Redesigning an antibody Fv against an HPt domain protein

The target is an HPt domain-containing protein from Salibaculum: MRAEDLLEACLTDLGRHLRRLEDDYRLAEGERLEKRLRAIVGLAERIGMRHVARVGADAHYCHMAGDEPALAATLSRLMRLLTASLDEIGLTRPLS

The starting Fv, numbered sequentially along each chain, with H: and L: marking its residues and target residues left unprefixed, is: VH: QITLKESGPTLVKPTQTLTLTCTVSGFSLTRYEVNWIRQPPGKALEWLGVIFQTGSTFYNAAFMSRLTITKDNSKNQVVLTMNNMDPVDTATYYCARLLDGIDEEIKAYWGQGTLVTVSS VL: DIQMTQSPSSLSASVGDRVTITCKASQDIIDSLAWYQQKPGKAPKLLIYDADKLETGVPDRFSGSGYGTDFTFTISSLQPEDIATYFCQQDAETPLTFGQGTKLEIK

Here is the predicted structure of the unmutated complex.
């Protein structure tokens, strides 16, 4: 198995988490949101996406601290960062 | 309308190579990954592998030594090749577009399946 | 890799009964679990995604619950057309994996 194939699998897994992250926050699923952020950070670290991992960890901290304005800001940044990263390699649909 | 359809031989002799073609319609192979799954008669589904939008592949470790998935985006075709077939490989083979992170519509699409029998 | 263990392997019930099927994941998958129905000679059909969300057009007698590693699929009142095999499937991480299935029969 090539390193590129493992990277692609992890990126696909991140895309699935991104879709679910949006639901976690929108539906106020706090326990799922906490675990989702840890999963995203873990996957990002595994494939060397250091910026994604840092922003994800910040969001996780804000969530655990109950800082809603900071959580909203860091989640918005994380979702945009993930979307941009996944779109760059063709794992998201172009918006029209 | 989104469809996937498997085609290829229904009978293969032991040691021969199986080649199945999945023809897709209603979506682009440059935007969606395609999975291959098989089901031996009366048994559980077995995930074989996936070909990603980029053409990269990921295989089930149990099959990776004899399994190859390729595609031709312009022909809307995904091809499964499995070497050294054995009677235990007798199964219905499916191609499928499963849930991913980029779908606007939350749906899974499966081909009808094709039964491949491996016998002398 | 994540292994999915499904129980029971087979189940017999009467029309109108409440039916429960379980899946256990070998590691925490949060809610990344789907339930499929497969009738003889047919491809699987998605019923439940993300553990507890009903696919469009699926009757509301079908439901899912669970979180983490332990998941439950329920038919609130069994109908004759529900004779099928039911599978769970995780998509938390590649490789994707399926439970071994539960064959449901009507008494």
């Amino acid at each position: 198995m090539r390193a590129e194939d493992l990277l692609e699998a992890c990126l696909t897994d991140l895309g699935r988490h991104l879709r679910r992250l949006e639901d976690d926050y929108r539906l106020a699923e706090g326990e799922r949101l906490e675990k989702r952020l840890r999963a995203i950070v873990g996957l990002a670290e595994r494939i060397g996406m250091r910026h994604v991992a840092r922003v994800g960890a910040d969001a996780h901290y804000c969530h655990m601290a109950g800082d809603e304005p900071a959580l909203a800001a860091t989640l918005s940044r994380l979702m945009r960062l993930l979307t941009a990263s996944l779109d760059e390699i063709g794992l998201t649909r172009p918006l029209s | 309308q989104i469809t996937l359809k498997e085609s290829g031989p229904t009978l293969v002799k032991p040691t021969q190579t199986l080649t199945l073609t999945c023809t897709v319609s209603g979506f682009s192979l440059t935007r969606y990954e395609v999975n291959w799954i098989r089901q031996p008669p009366g048994k559980a589904l077995e995930w074989l592998g996936v070909i990603f939008q980029t053409g990269s592949t990921f295989y089930n470790a149990a099959f990776m030594s004899r399994l190859t998935i390729t595609k031709d985006n312009s022909k809307n075709q995904v091809v499964l090749t499995m070497n050294n077939m054995d009677p235990v490989d007798t199964a219905t083979y499916y191609c499928a577009r499963l849930l991913d992170g980029i779908d606007e519509e939350i749906k899974a699409y499966w081909g009808q399946g094709t039964l491949v029998t491996v016998s002398s | 890799d994540i292994q999915m263990t499904q129980s029971p392997s087979s189940l017999s019930a009467s029309v109108g009964d409440r039916v429960t099927i379980t899946c256990k994941a070998s590691q925490d998958i949060i809610d990344s679990l789907a339930w499929y129905q497969q009738k003889p000679g047919k491809a699987p059909k998605l019923l439940i995604y993300d553990a507890d969300k009903l696919e469009t057009g699926v009757p509301d007698r079908f439901s899912g619950s669970g979180y983490g590693t332990d998941f439950t699929f329920t038919i609130s009142s069994l109908q004759p057309e529900d004779i099928a095999t039911y599978f769970c499937q995780q998509d938390a991480e590649t490789p994707l994996t399926f439970g071994q299935g539960t064959k449901l029969e009507i008494k």

All structures here are computer models, and their binding effects are predicted rather than measured.

What does H:I102D do to predicted affinity? It leaves it about unchanged. The isoleucine in CDR-H3 rests against L91 in a target loop, while aspartate finds no lasting partner, so that hydrophobic contact seems dispensable. The starting design remains the parent, the best so far and the base for each new variant.

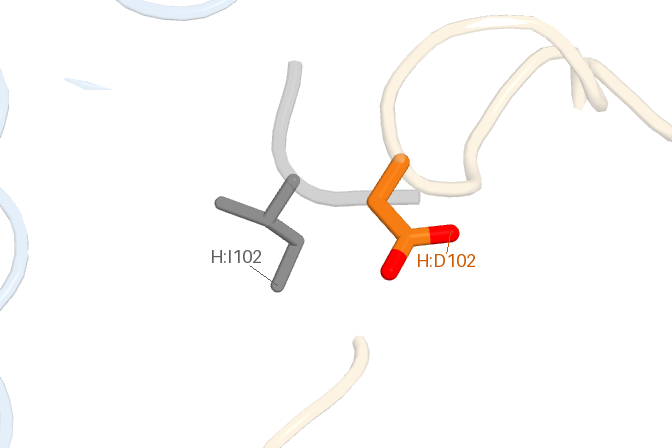
H:I102D, with the old side chain gray and the new one orange; target residues, otherwise blue, are too distant to be drawn. Throughout, dashed lines are the polar contacts of just the one model drawn; the description keeps to bonds found in a majority of the models.

Does H:Y32R + H:S56D + L:D91G push predicted affinity up or down? Down, and the parent stays. CDR-H1 loses the tyrosine's hydrogen bond to R93, and CDR-L3 loses the salt bridges from L:D91 to R16 and R20. The new aspartate in CDR-H2 also sits beside E4 and E8, which probably repel it. Any of these could contribute.

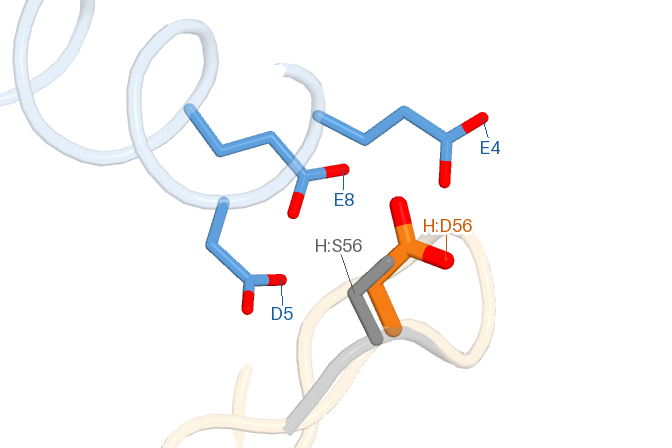
H:S56D with target residues E4, D5 and E8.

Where does H:E33L + H:D100E + H:I102Y land relative to the parent? Above it in predicted binding, so all three replacements carry forward. H:Y102 reaches G15, L18, L86 and R93 and hydrogen-bonds to D87, using both its broad ring and its polar tip. In CDR-H1, H:L33 trades a salt bridge with R16 for packing against T12, while H:E100 in CDR-H3 only grazes R16. The tyrosine is a tempting explanation, but it is not tested alone.

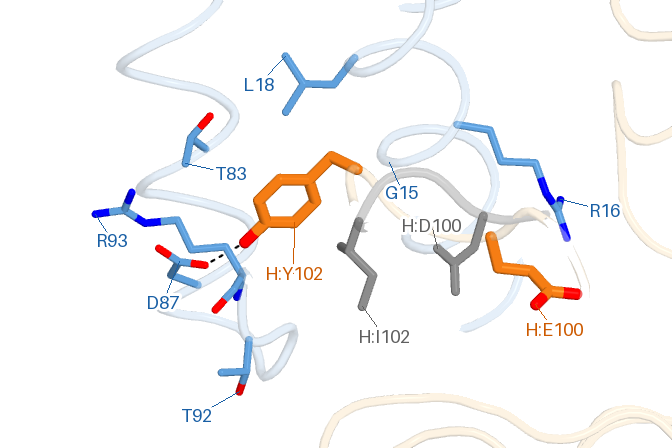
H:I102Y and H:D100E with G15, R16, L18, D87 and R93.

In what direction, if any, does L:S32F + L:D91Q move predicted binding? Downward, so it is dropped. Phenylalanine in CDR-L1 lies against R16 and H17, but R20 loses both the serine's hydrogen bond and the aspartate's salt bridge. The binder also shifts, and H:F52 leaves E8 and A9. Either the ring's bulk or the missing charge might be responsible.

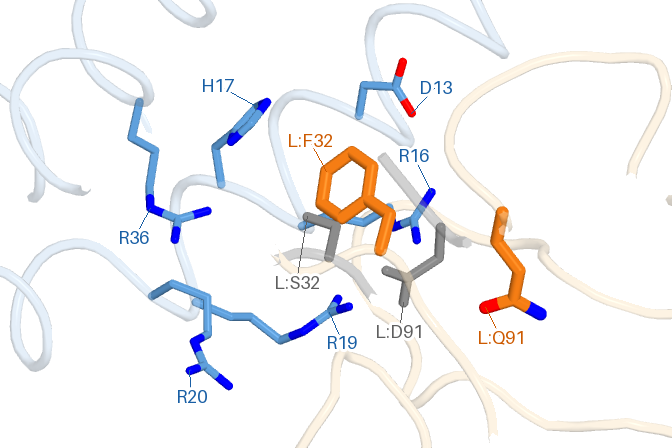
L:S32F and L:D91Q with R16, H17 and R20.

What does H:R31K + H:F52W + H:E100K do to predicted affinity? It lowers it sharply. Tryptophan in CDR-H2 keeps the packing against E8 and A9 and adds a hydrogen bond to T12, while H:K31 in CDR-H1 gives up a bond to the R93 backbone. H:K100 leaves R16 for G90 and L91. A positive charge may suit this arginine-rich surface poorly, though the effects cannot be separated.

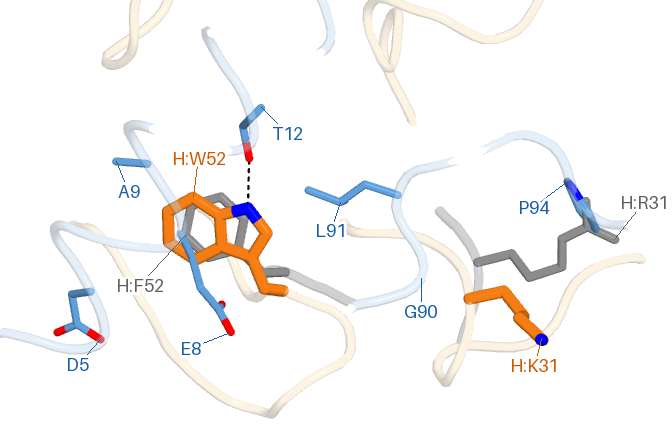
H:F52W and H:R31K with E8, A9, T12 and G90.

Does H:R31N + H:I106Y push modelled affinity up or down? Neither, it seems, and the parent stays. Asparagine loses the bond to the R93 backbone, and tyrosine in CDR-H3 only brushes R19, where isoleucine packs. Neither original contact looks essential.

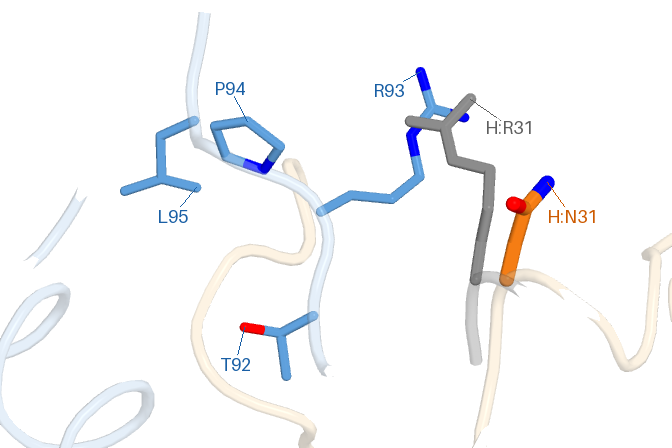
H:R31N with T92, R93, P94 and L95.

Where does H:T54K land in predicted binding? On par with the parent, so it is not kept. This CDR-H2 threonine hydrogen-bonds to E8. Lysine could in principle pair with that acid, but in the model it lies against I89 instead.

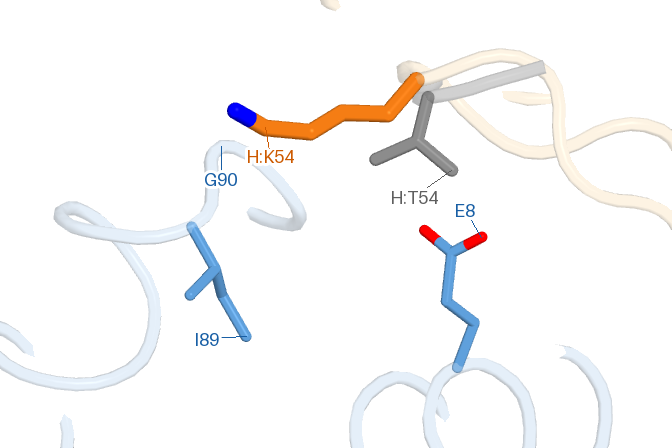
H:T54K with E8, I89 and G90.

Which way, if any, does H:L33H + L:D50W + L:A92E move predicted binding? Steeply downward. H:H33 gains a hydrogen bond to T12, and L:E92 in CDR-L3 gains one to H17. In CDR-L2, however, tryptophan replaces salt bridges to R19 and R20 with packing alone. Removing an acid from between two arginines is a plausible cost.

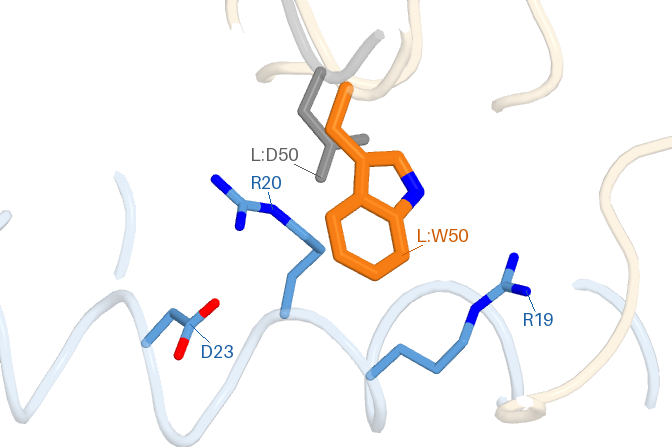
L:D50W with R19, R20 and D23.

What does H:Q53R + L:D31E do to predicted affinity? It raises it, making this variant the parent. The longer acid in CDR-L1 keeps its salt bridge to R36 and switches the other from R32 to R20. H:R53 in CDR-H2, like the glutamine before it, only skims the loop around L91. Reaching R20 may help, but the gain belongs to the pair.

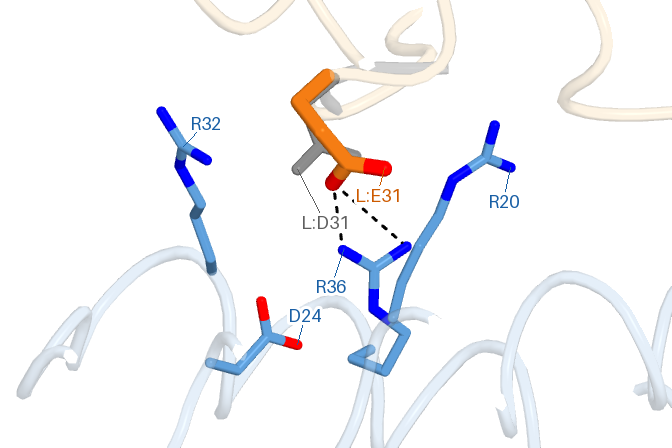
L:D31E with R20, D24, R32 and R36.

Does H:F52Y + H:Y102G + L:T94P send predicted affinity up or down? Far down. Glycine gives up the tyrosine's contacts with L18, T83 and D87, and H:Y52 loses A9. Proline in CDR-L3, having neither a hydroxyl nor a backbone NH, loses the threonine's hydrogen bonds to D13. Each replacement removes something that could matter.

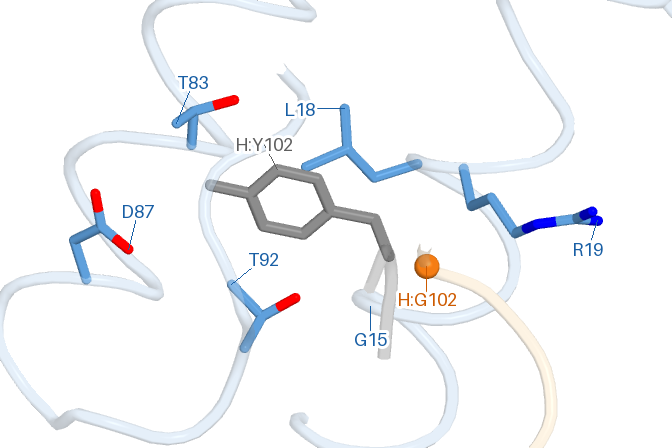
H:Y102G with L18, R19, T83 and D87.

Where does H:F52Y + H:Y102D land relative to the parent? Far below it in predicted binding, even with L:T94 intact. Aspartate touches R19 but loses L18, T83 and D87, while H:Y52 again leaves A9, now meeting E8 and T12. The cost could come from either position.

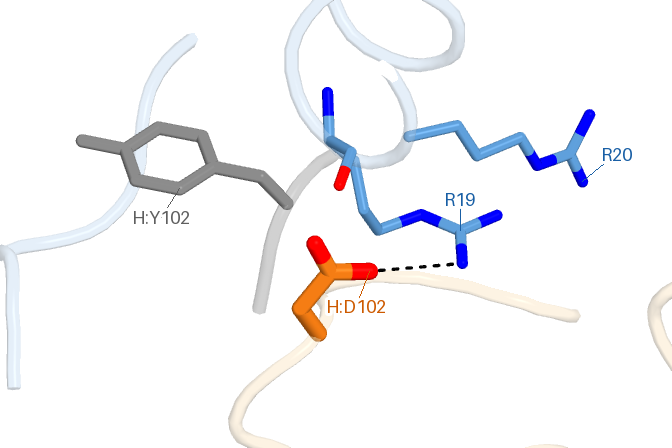
H:Y102D with R19 and R20.

In what direction, if any, does H:R53G + L:S32F move modelled binding? Sharply downward. Glycine removes only a glancing contact, while phenylalanine swaps the hydrogen bond to R20 for packing against H17 and R36, and the binder docks differently. Both variants with this ring move the binder, suggesting that it fits poorly here.

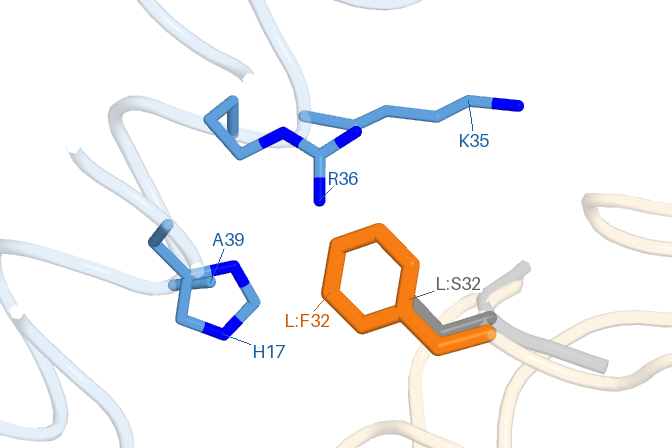
L:S32F with H17, K35, R36 and A39.

What does L:S32M do to predicted affinity? It raises it, and the replacement joins the parent. Methionine also gives up the hydrogen bond to R20, but settles against R16, H17 and R20 along the helix. Its flexible chain probably fits among these long side chains more easily than a rigid ring. Elsewhere, H:E100 gains a salt bridge to R16.

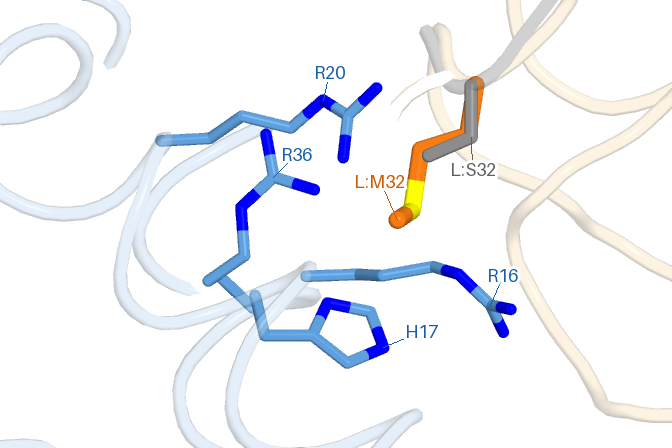
L:S32M with R16, H17, R20 and R36.

Does H:Y102V + L:I30Y push predicted affinity up or down? Neither appreciably, so the parent stays. In this parent H:Y102 lies along L91, T92 and R93, and valine retains only T92. In CDR-L1, L:Y30 keeps K35 but exchanges R32 and R36 for H17 and A39. Both positions may be tolerant, or the effects may cancel.

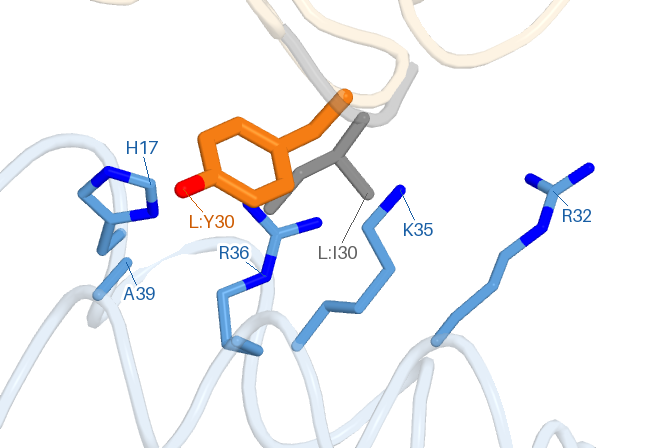
L:I30Y with H17, R32, K35, R36 and A39.

Where does H:S56R + H:Y102D land in predicted binding? About level with the parent, which is retained. Arginine adds a salt bridge to E4 while keeping E8, and aspartate lets go of the L91 to R93 stretch. The new bridge may offset that loss, or the tyrosine may matter little in this parent.

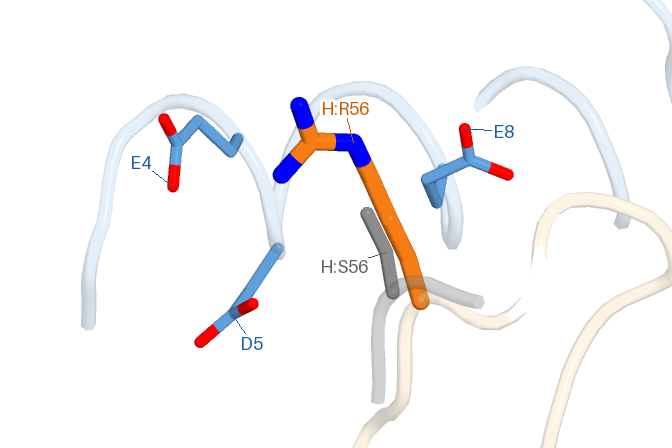
H:S56R with E4, D5 and E8.

Which way, if any, does L:T94H move predicted binding? Downward. Histidine keeps A9 and the bonds to D13, and even adds T12, but loses the threonine's hydrogen bond to R16. The bridge from H:E100 to R16 goes too, so the larger side chain may disturb the arrangement around that arginine.

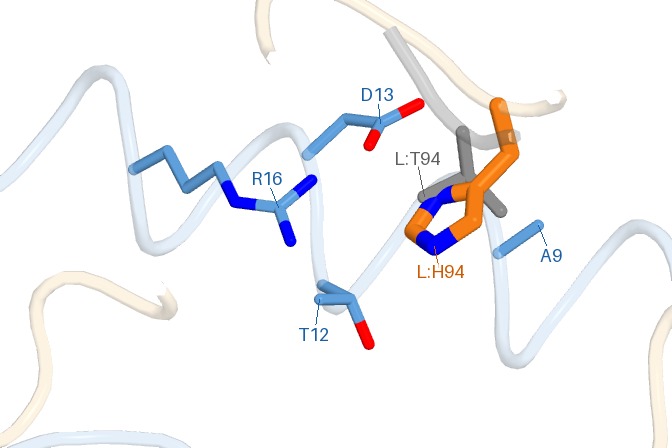
L:T94H with A9, T12, D13 and R16.

What does the reversion L:E31D do to predicted affinity? Very little, and glutamate stays. Aspartate bridges to R32 and R36 instead of R20 and R36. Either acid seems to serve in this parent, a reason for caution in crediting the earlier gain to glutamate.

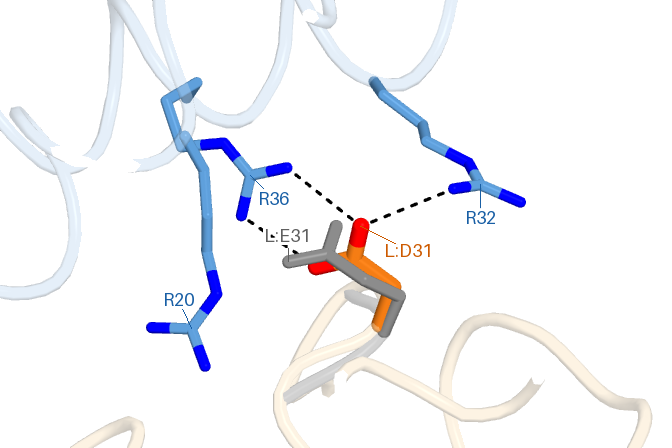
L:E31D with R20, R32 and R36.

Does H:R31Q + H:R53Y + L:M32Q push predicted affinity up or down? Down. H:Q31 keeps P94, but H:Y53 loses the hydrogen bond that arginine now makes to the G90 backbone. L:Q32 bonds to H17 and R36 while leaving R16, which also loses its bridge to H:E100. The new polar contacts apparently fail to cover the losses.

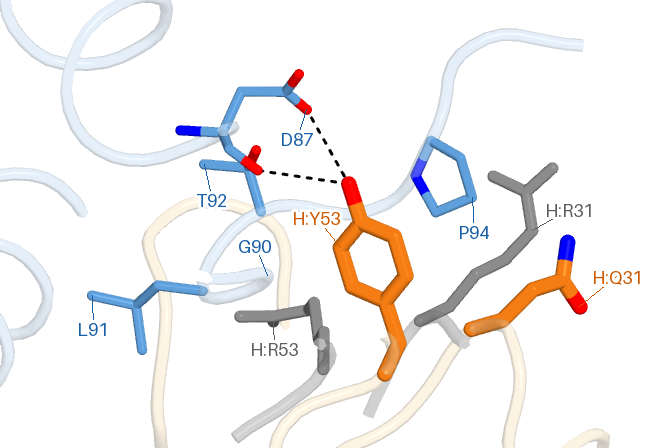
H:R53Y and H:R31Q with G90, L91, T92 and P94.

The best design overall carries H:E33L + H:Q53R + H:D100E + H:I102Y + L:D31E + L:S32M. Its interface is modelled with confidence, and it is predicted to bind far better than the start. Its sequence is: VH: QITLKESGPTLVKPTQTLTLTCTVSGFSLTRYLVNWIRQPPGKALEWLGVIFRTGSTFYNAAFMSRLTITKDNSKNQVVLTMNNMDPVDTATYYCARLLEGYDEEIKAYWGQGTLVTVSS VL: DIQMTQSPSSLSASVGDRVTITCKASQDIIEMLAWYQQKPGKAPKLLIYDADKLETGVPDRFSGSGYGTDFTFTISSLQPEDIATYFCQQDAETPLTFGQGTKLEIK

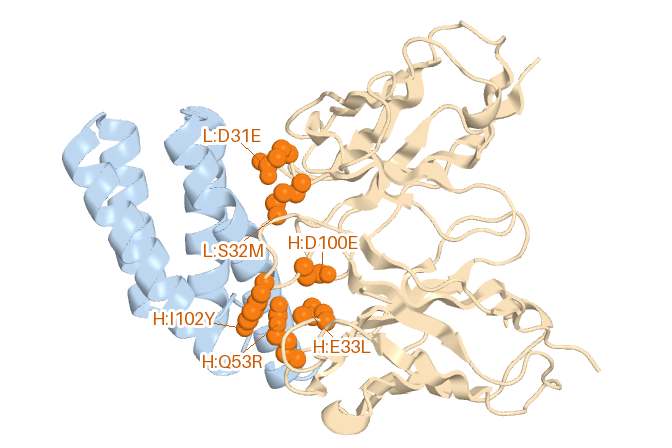
The final complex, with the target pale blue, the binder pale orange and side chains that differ from the start as orange spheres.

Against this target, the predictions favor acids facing the basic helical surface: H:E100 at R16, L:D50 and L:D91 at R20, L:D28 at K35, and either acid at L:31 beside R36. The clearest single preferences are flexible methionine over serine at L:32, and compact threonine over histidine at L:94. They also favor keeping H:F52 against E8, A9 and T12, since every variant replacing it falls far behind, though always alongside other replacements. Leucine at H:33, arginine at H:53 and tyrosine at H:102 come from favorable combinations, but their separate value is unproven, and the tyrosine can sometimes be exchanged without a net loss.

With the same caution about combined replacements, the predictions argue against phenylalanine at L:32, removing the acids at L:50 or L:91, lysine at H:100, and an acid at H:56 beside E4 and E8. Above all, they favor side chains that add packing while leaving R16 and R20 with their polar partners.